# Nanobody mutants against a Leptospira anti-sigma factor antagonist

Target, an anti-sigma factor antagonist from Leptospira: MLIRSEIRENHIVLTVLEDILMDNSRDFHSEFEESMKTGNPEIISFFLGKVKFIDSSGIGIIIKVRNQVREKNGIVNIFGLNKSLNSVFRLSGLDKIVNLYTSEEFLSKYPIFQEFVDQNSK

Starting nanobody, numbered sequentially along the chain: QLQLVETGGGLVKPGGSLRLSCVVSGFTYESLMEAWVRQAPGKELEWVSDIVSSDESAYYADSVKGRFTISTDNAKNTLYLQMSSLKPEDTAVYYCARLDFYFTLVKLYWGQGTQVTVSS

Predicted structure:
């Protein structure tokens, strides 16, 4: 199990449980697609607080997922990155491709997930 | 270092067509995505179209679906955007963007942009 989902209204939060690497990127994508079968979410937010490393295959899957969501006029957010990954995303320019939030910024925009953020912050 | 140069912009009447080109030069590593991004006056960046390198799937923003076509010519290291049925709302600076490796890191590279103006 690579992804755990929580849905509230039209917003799904996908907790990523492992690093996103070449050897699991196909399974990650398959679990993402399965998660999208429930409801019709318009806002998809990946919580990466447990992720320490992402390789080129993982980044490629993030781009693919972002495009799949955009085809349905959805929004893709990423939040909870540790400092190392946050630096990778910002230095590489990935912050121009996906929406990045701190957990505080995420909660300010989506207060319906207050309990989620409280349980998974820190 | 990798460089992106856009050409093909200009002034065109509504209903007209243009083809933008983006030539990639320098040493390339592993491309993950190639894209066209536009910025209309006073607006935020809009990701118009991209190709994901792993499966060559193409994406289009709803605002351009059916009117624009993204394509590549790998032999010429060139990304294209064929624009048809142009509208005044398509007026913008159009940027080529490419997400590629740089040594052990991923980096998003940008061109300088080409102006497209759709006006009577």
């Amino acid at each position: 199990m690579l992804i755990r989902s929580e849905i509230r209204e039209n917003h799904i939060v996908l907790t990523v449980l492992e690093d996103i690497l070449m050897d699991n990127s196909r399974d990650f994508h398959s679990e993402f697609e399965e998660s999208m079968k429930t409801g019709n979410p318009e806002i998809i937010s990946f919580f990466l607080g447990k992720v320490k490393f992402i390789d080129s295959s993982g980044i490629g899957i993030i781009i693919k997922v972002r495009n799949q969501v955009r085809e349905k006029n959805g929004i893709v957010n990423i939040f909870g990155l540790n400092k190392s990954l946050n630096s990778v995303f910002r230095l590489s320019g990935l912050d121009k491709i996906v929406n990045l939030y701190t957990s505080e910024e995420f909660l300010s925009k989506y207060p319906i997930f207050q309990e989620f953020v409280d349980q998974n912050s820190k | 270092q990798l460089q992106l140069v856009e050409t093909g912009g200009g002034l065109v009447k509504p209903g007209g067509s243009l083809r933008l080109s983006c030539v990639v030069s320098g040493f390339t590593y592993e491309s993950l995505m190639e894209a066209w991004v536009r910025q209309a006056p006073g607006k935020e960046l809009e990701w118009v179209s991209d190709i994901v390198s792993s499966d060559e799937s193409a994406y289009y923003a709803d605002s351009v679906k059916g009117r624009f076509t993204i394509s590549t010519d790998n032999a010429k290291n060139t990304l294209y955007l064929q624009m048809s049925s142009l509208k005044p709302e398509d007026t913008a600076v159009y940027y080529c963007a490419r997400l590629d490796f740089y040594f052990t890191l991923v980096k998003l590279y940008w061109g300088q942009g080409t102006q497209v103006t759709v006006s009577s």

No experiment stands behind these structures or binding outcomes; all are predictions.

## 1. Glu30→Leu/Leu108→Phe

The Glu30→Leu/Leu108→Phe mutant's affinity is estimated to be lower than that of the starting design, which remains the running best. In CDR1, position 30 only grazes target Ser56 with either side chain. In CDR3, Phe108 keeps the backbone hydrogen bond to target Ser92 and the packing on Gly93 and Ile97, and adds Leu94. Binder Leu99 loses target Ile97, however, so the ring may crowd its neighbor, though neither replacement is tested alone.

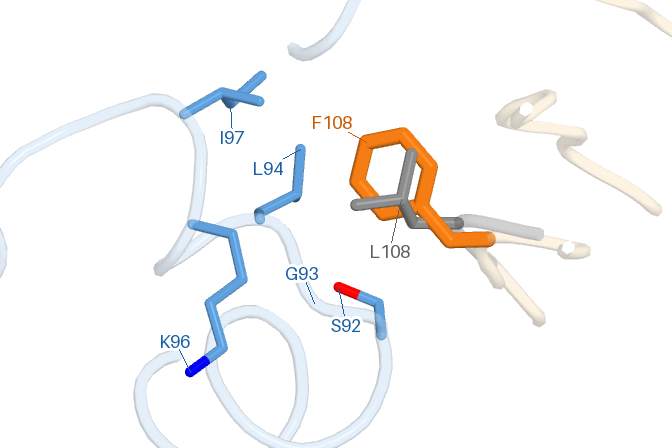
Leu108→Phe beside target Ser92, Gly93, Leu94 and Ile97, with the old side chain gray, the new one orange and target residues blue. Here and below, any dashes link polar atoms that lie close in one sampled model; the description keeps to bonds found in a majority of the models.

## 2. Leu32→Val

The predicted change in binding for Leu32→Val is an increase, and this mutant becomes the running best. Leucine at this CDR1 position rests on target Ile59, whereas valine meets both Ile59 and Ser56. Binder Glu30 gains a hydrogen bond to target Ser56, and binder Phe101 reaches target Asp55 and Ile59. The shorter side chain may let both loops settle closer, outweighing the contacts that binder Asp62 and Leu99 lose with target Asn73 and Ile63, respectively.

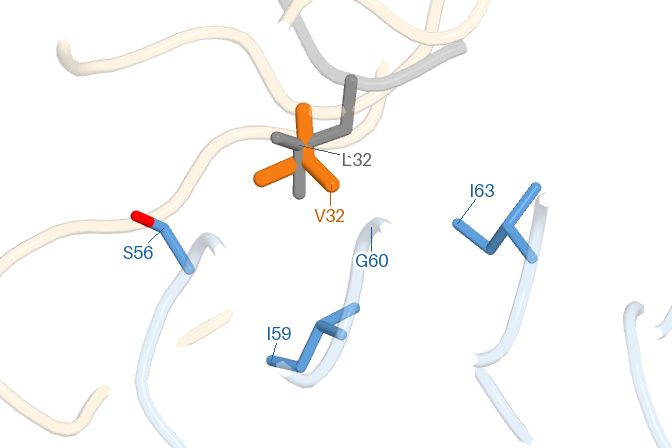
Leu32→Val with target Ser56, Ile59, Gly60 and Ile63.

## 3. Glu56→Gly

Glu56→Gly is evaluated for its effect on binding, and the computed call is neutral. Neither residue at this CDR2 position holds a lasting contact with the target, which probably makes the side chain dispensable. Binder Trp47 gains a hydrogen bond to the backbone of target Lys96, but the running best stands.

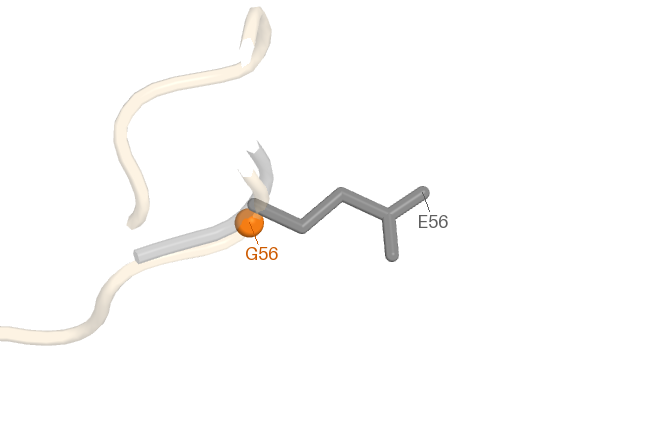
Glu56→Gly, with no target residue near enough to draw.

## 4. Tyr59→Thr/Leu108→Phe

The affinity of Tyr59→Thr/Leu108→Phe is estimated to be far below that of the running best, and the pair is dropped. Tyr59 in CDR2 lies across target Asn67, Arg70 and Glu71, while binder Leu108 engages target Ser92 and Gly93. The mutant cannot be placed reliably, so its contacts are unknown. Threonine is plausibly too short to cover that stretch of helix, although Phe108 may share the blame.

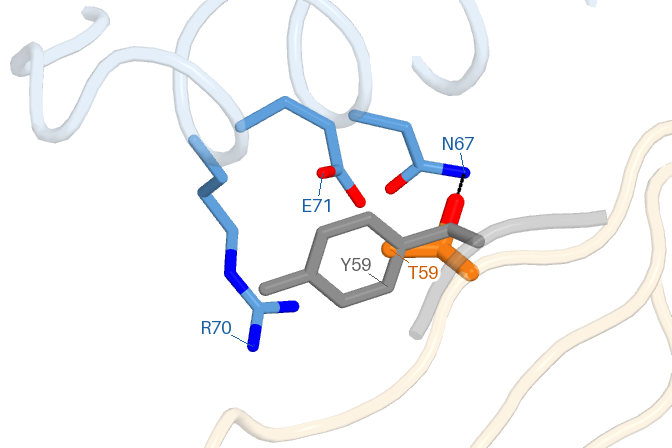
Tyr59→Thr with target Asn67, Arg70 and Glu71.

## 5. Val32→Ser

For Val32→Ser, the predicted change in binding is a large decrease, so valine stays. Valine sits against target Ser56 and Ile59, while the serine mutant yields no trustworthy complex. This single replacement suggests that shortness alone is insufficient: a small polar group cannot supply the nonpolar surface that suits target Ile59.

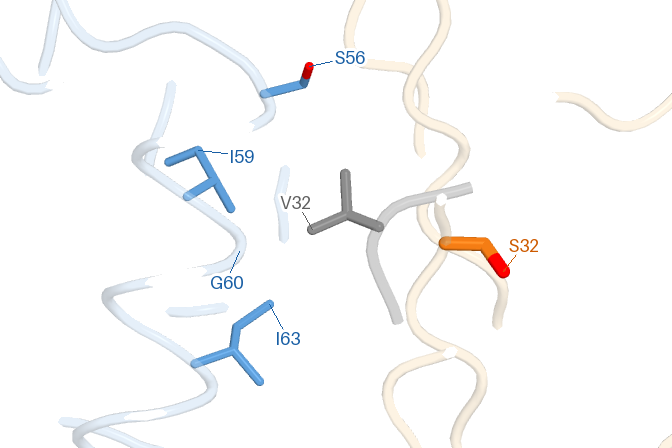
Val32→Ser with target Ser56, Ile59, Gly60 and Ile63.

## 6. Val32→Gln/Val52→Phe

The computed call on Val32→Gln/Val52→Phe is strongly unfavorable, and both valines stay. Binder Val32 touches target Ser56 and Ile59, and Val52 in CDR2 touches target Gly60. No dependable binding geometry emerges for the mutant. Glutamine may bring unwanted polarity, and phenylalanine may not fit where a glycine lets the helix approach closely, but the effects cannot be separated.

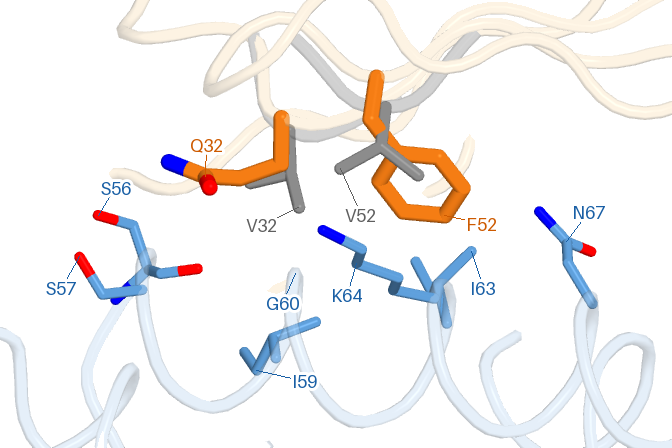
Val32→Gln/Val52→Phe laid onto the earlier design's pose, near target Ser56, Ile59, Gly60, Ile63 and Lys64.

## 7. Val32→Tyr/Val52→Ser

The Val32→Tyr/Val52→Ser mutant is estimated to bind much more weakly than the running best and is set aside. The valines facing target Ser56, Ile59 and Gly60 give way to a bulky ring and a small hydroxyl group. The mutant's placement is too uncertain to read contacts from, though crowding at 32 and lost hydrophobic packing at 52 are both plausible.

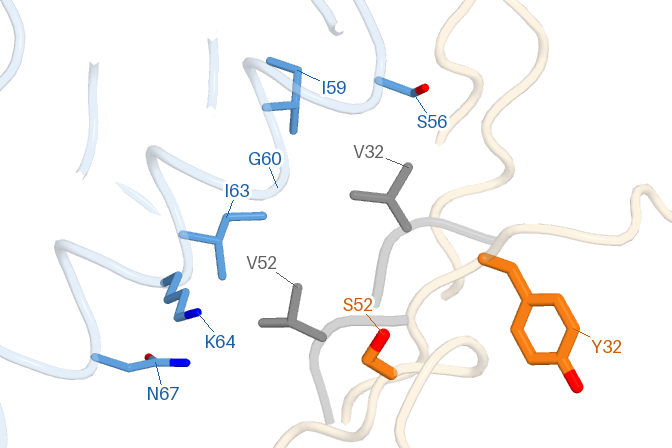
Val32→Tyr/Val52→Ser with target Ser56, Ile59, Gly60 and Ile63.

## 8. Ser31→Val/Val106→Pro

Predicted binding increases with Ser31→Val/Val106→Pro, and both replacements enter the running best. Position 31 makes no stable target contact before or after. In CDR3, Val106 touches target Ile59, Ser92 and Leu94, whereas proline rests on Val88 and Ser92. Binder Trp47 also gains a hydrogen bond to the backbone of target Lys96. Proline may stiffen the loop in a useful shape, but an indirect contribution from Val31 cannot be excluded.

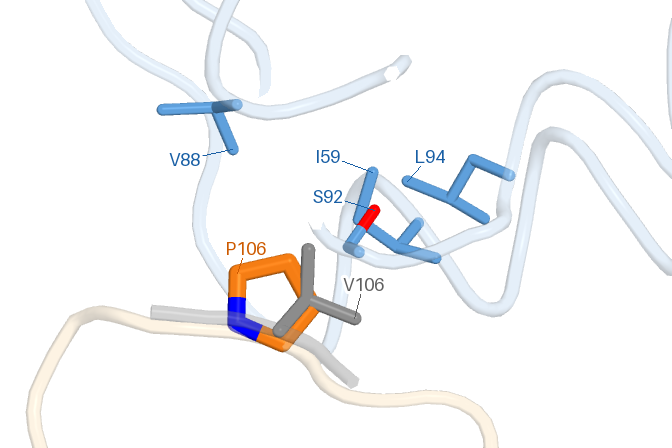
Val106→Pro with target Ile59, Val88, Ser92 and Leu94.

## 9. Glu56→Gly/Ala58→Ile

Evaluated for binding, Glu56→Gly/Ala58→Ile draws a neutral prediction and is not carried forward. Neither CDR2 position engages the target consistently, before or after. That likely explains why removing a charge and adding hydrophobic bulk make so little difference.

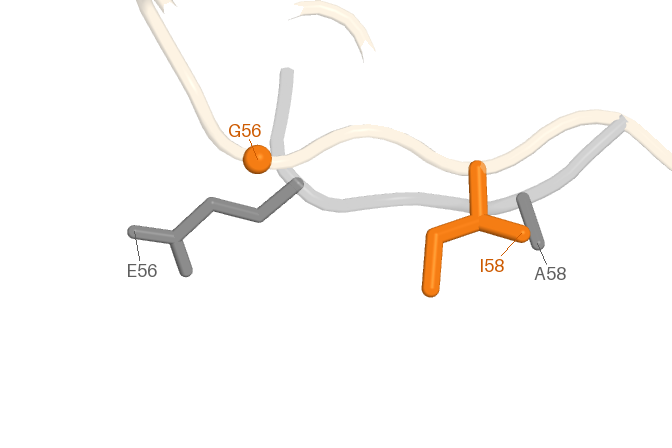
Glu56→Gly/Ala58→Ile, with no target residue within drawing range.

## 10. Glu30→Asn

The Glu30→Asn mutant's affinity is estimated to be close to that of the running best, which keeps glutamate. Both side chains hydrogen-bond to target Ser56, so a neutral amide appears to serve that hydroxyl about as well as a carboxylate. Binder Phe101 loses its contact with target Asp55 at no evident cost.

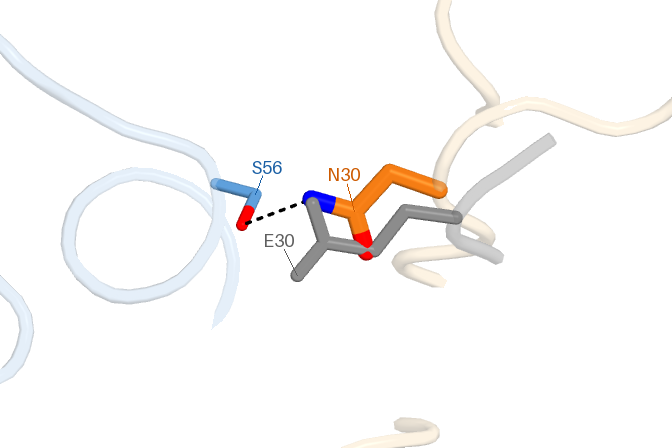
Glu30→Asn beside target Ser56.

## 11. Val32→Leu/Glu56→Gly

Essentially no change in binding is predicted for Val32→Leu/Glu56→Gly, and neither replacement is kept. Leucine here reaches both target Ser56 and Ile59, as valine does. Binder Val52 loses target Gly60 and Ile63, while binder Leu99 picks up Ile63 and binder Lys65 forms a salt bridge with target Glu71. These gains and losses may roughly cancel.

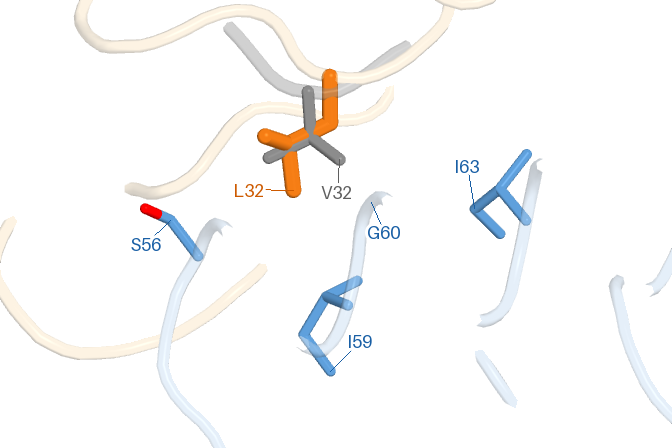
Val32→Leu with target Ser56, Ile59, Gly60 and Ile63.

## 12. Thr104→Gly

The computed call on Thr104→Gly is neutral, leaving the running best unchanged. Threonine in CDR3 only brushes target Phe53, and glycine makes no persistent contact. So marginal a touch seems to contribute little.

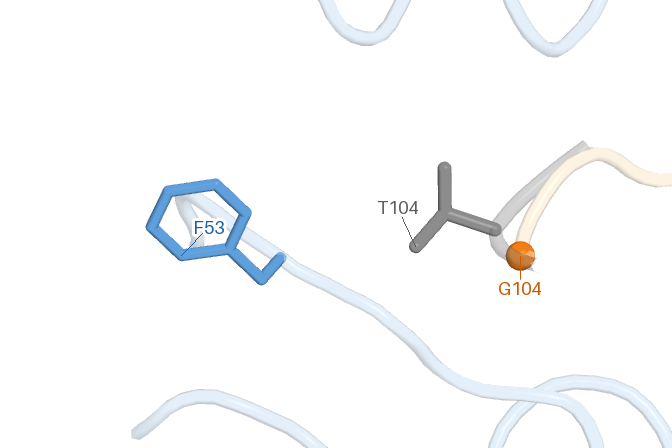
Thr104→Gly beside target Phe53.

## 13. Ala58→Ile

The estimated affinity of Ala58→Ile is similar to that of the running best, so alanine stays. Alanine has no regular target partner, and isoleucine merely skims target Glu71. A hydrocarbon side chain has little to offer a carboxylate, which fits the neutral result in mutant 9 as well.

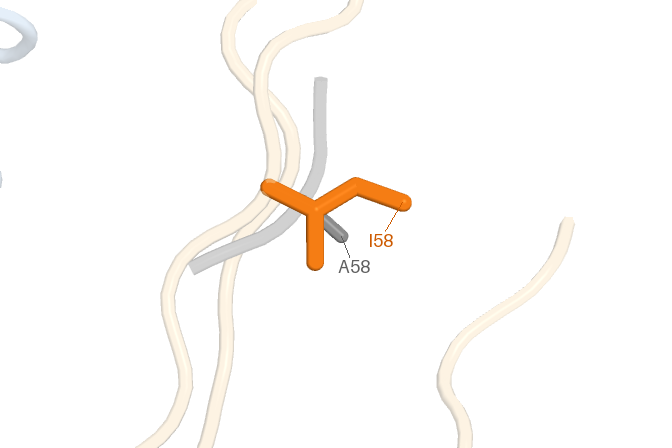
Ala58→Ile, with no target residue close enough to show.

## 14. Val32→Leu

Predicted binding is about unchanged by Val32→Leu alone, and valine is retained. Leucine preserves the contacts with target Ser56 and Ile59, although binder Val52 loses target Gly60 and Ile63, and binder Phe101 loses target Ile59. The contacts do not explain why these losses are tolerated. Valine's advantage in mutant 2 apparently depends on the background, which now includes Val31 and Pro106.

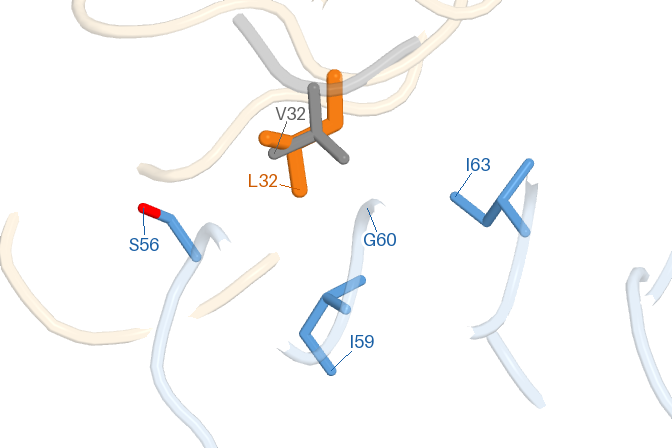
Val32→Leu near target Ser56, Ile59, Gly60 and Ile63.

## 15. Val32→Ile/Val52→Ala

Val32→Ile/Val52→Ala is evaluated for binding, and the predicted effect is unfavorable, so the pair is dropped. Ile32 keeps target Ile59 but loses Ser56, and Ala52 gives up valine's packing on target Gly60 and Ile63. Binder Lys65 gains a salt bridge to target Glu71 and binder Leu99 reaches target Ile63, evidently without compensating. Alanine may leave a gap against the helix, though isoleucine's shape could also matter.

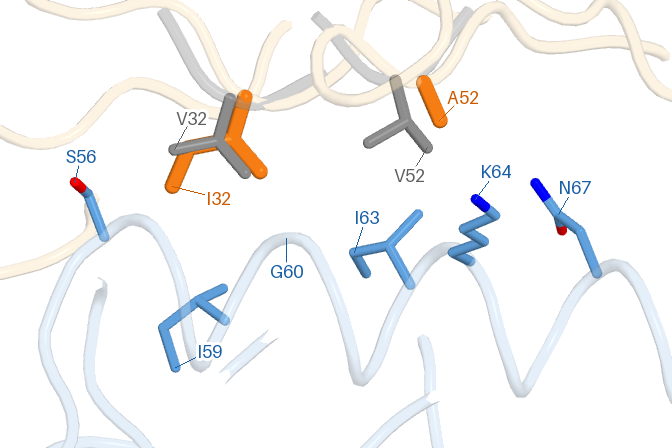
Val32→Ile/Val52→Ala with target Ser56, Ile59, Gly60 and Ile63.

## 16. Pro106→Tyr

The Pro106→Tyr mutant's affinity is estimated to be far lower than that of the running best, and proline stays. Tyrosine leaves target Val88 and Ser92, hydrogen-bonds to the backbone of target Ile54 and Asp55, and lies against Asp55, Ile59 and Leu94. Meanwhile, binder Phe101 loses target Ile59. Despite its new contacts, the large ring may displace Phe101 and alter a loop shape that proline supports.

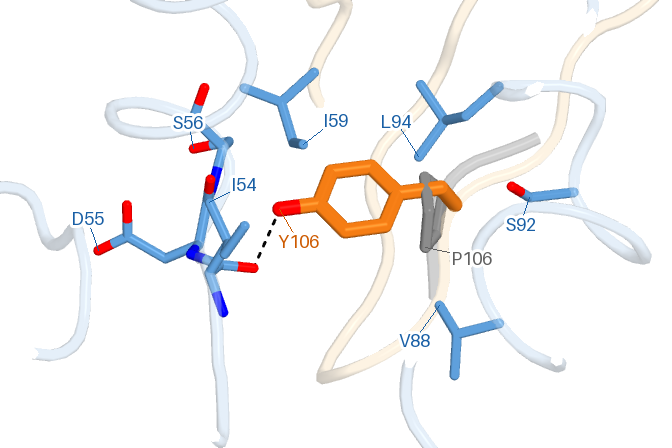
Pro106→Tyr with target Ile54, Asp55, Ile59, Val88, Ser92 and Leu94.

## The resulting design and what the target wants

The overall best is mutant 8, which carries Ser31→Val/Leu32→Val/Val106→Pro relative to the start. It is predicted to bind far better than the starting nanobody, with moderate confidence in the modelled interface.

Final sequence: QLQLVETGGGLVKPGGSLRLSCVVSGFTYEVVMEAWVRQAPGKELEWVSDIVSSDESAYYADSVKGRFTISTDNAKNTLYLQMSSLKPEDTAVYYCARLDFYFTLPKLYWGQGTQVTVSS

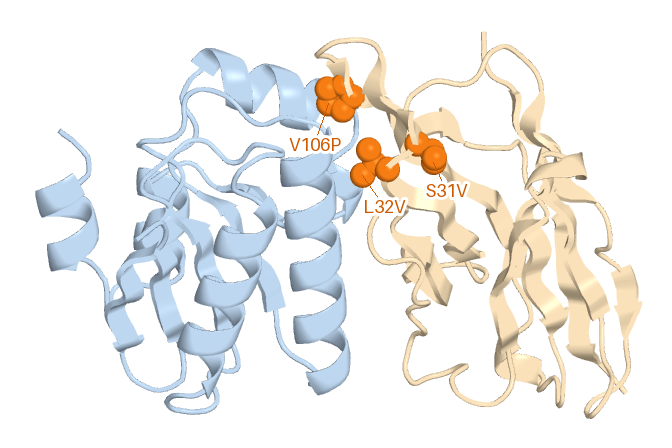
The whole final complex, with the target pale blue, the binder pale orange and the side chains that differ from the start as orange spheres.

The predictions favor compact hydrophobic side chains against the target helix bearing Ser56, Ile59, Gly60 and Ile63. Binder Val32 and Val52 cover it alongside Met33 and Phe101, and leucine is tolerated at 32 in the final background. In CDR3, the favored design sets Pro106 against target Val88 and Ser92, Leu99 against target Leu94, and Leu108 against target Gly93 and Ile97, with a backbone hydrogen bond to Ser92.

Aromatic and acidic residues meet the more polar surface. Binder Tyr59 spans target Asn67, Arg70 and Glu71, and binder Trp47 lies on target Arg66 and Ile97. Binder Asp50 and Asp55 form salt bridges with target Arg66 and Lys64, respectively. None of these four is replaced on its own, so the case for keeping them rests mainly on modelled contacts.

Binder positions 56, 58 and 104 tolerate the replacements tried without predicted gain, and position 30 accepts asparagine as a hydrogen-bond partner. The predictions argue most directly against serine at 32 and tyrosine at 106. On the weaker evidence of paired replacements, they also disfavor glutamine or tyrosine at 32, smaller or much larger residues at 52, threonine at 59 and phenylalanine at 108.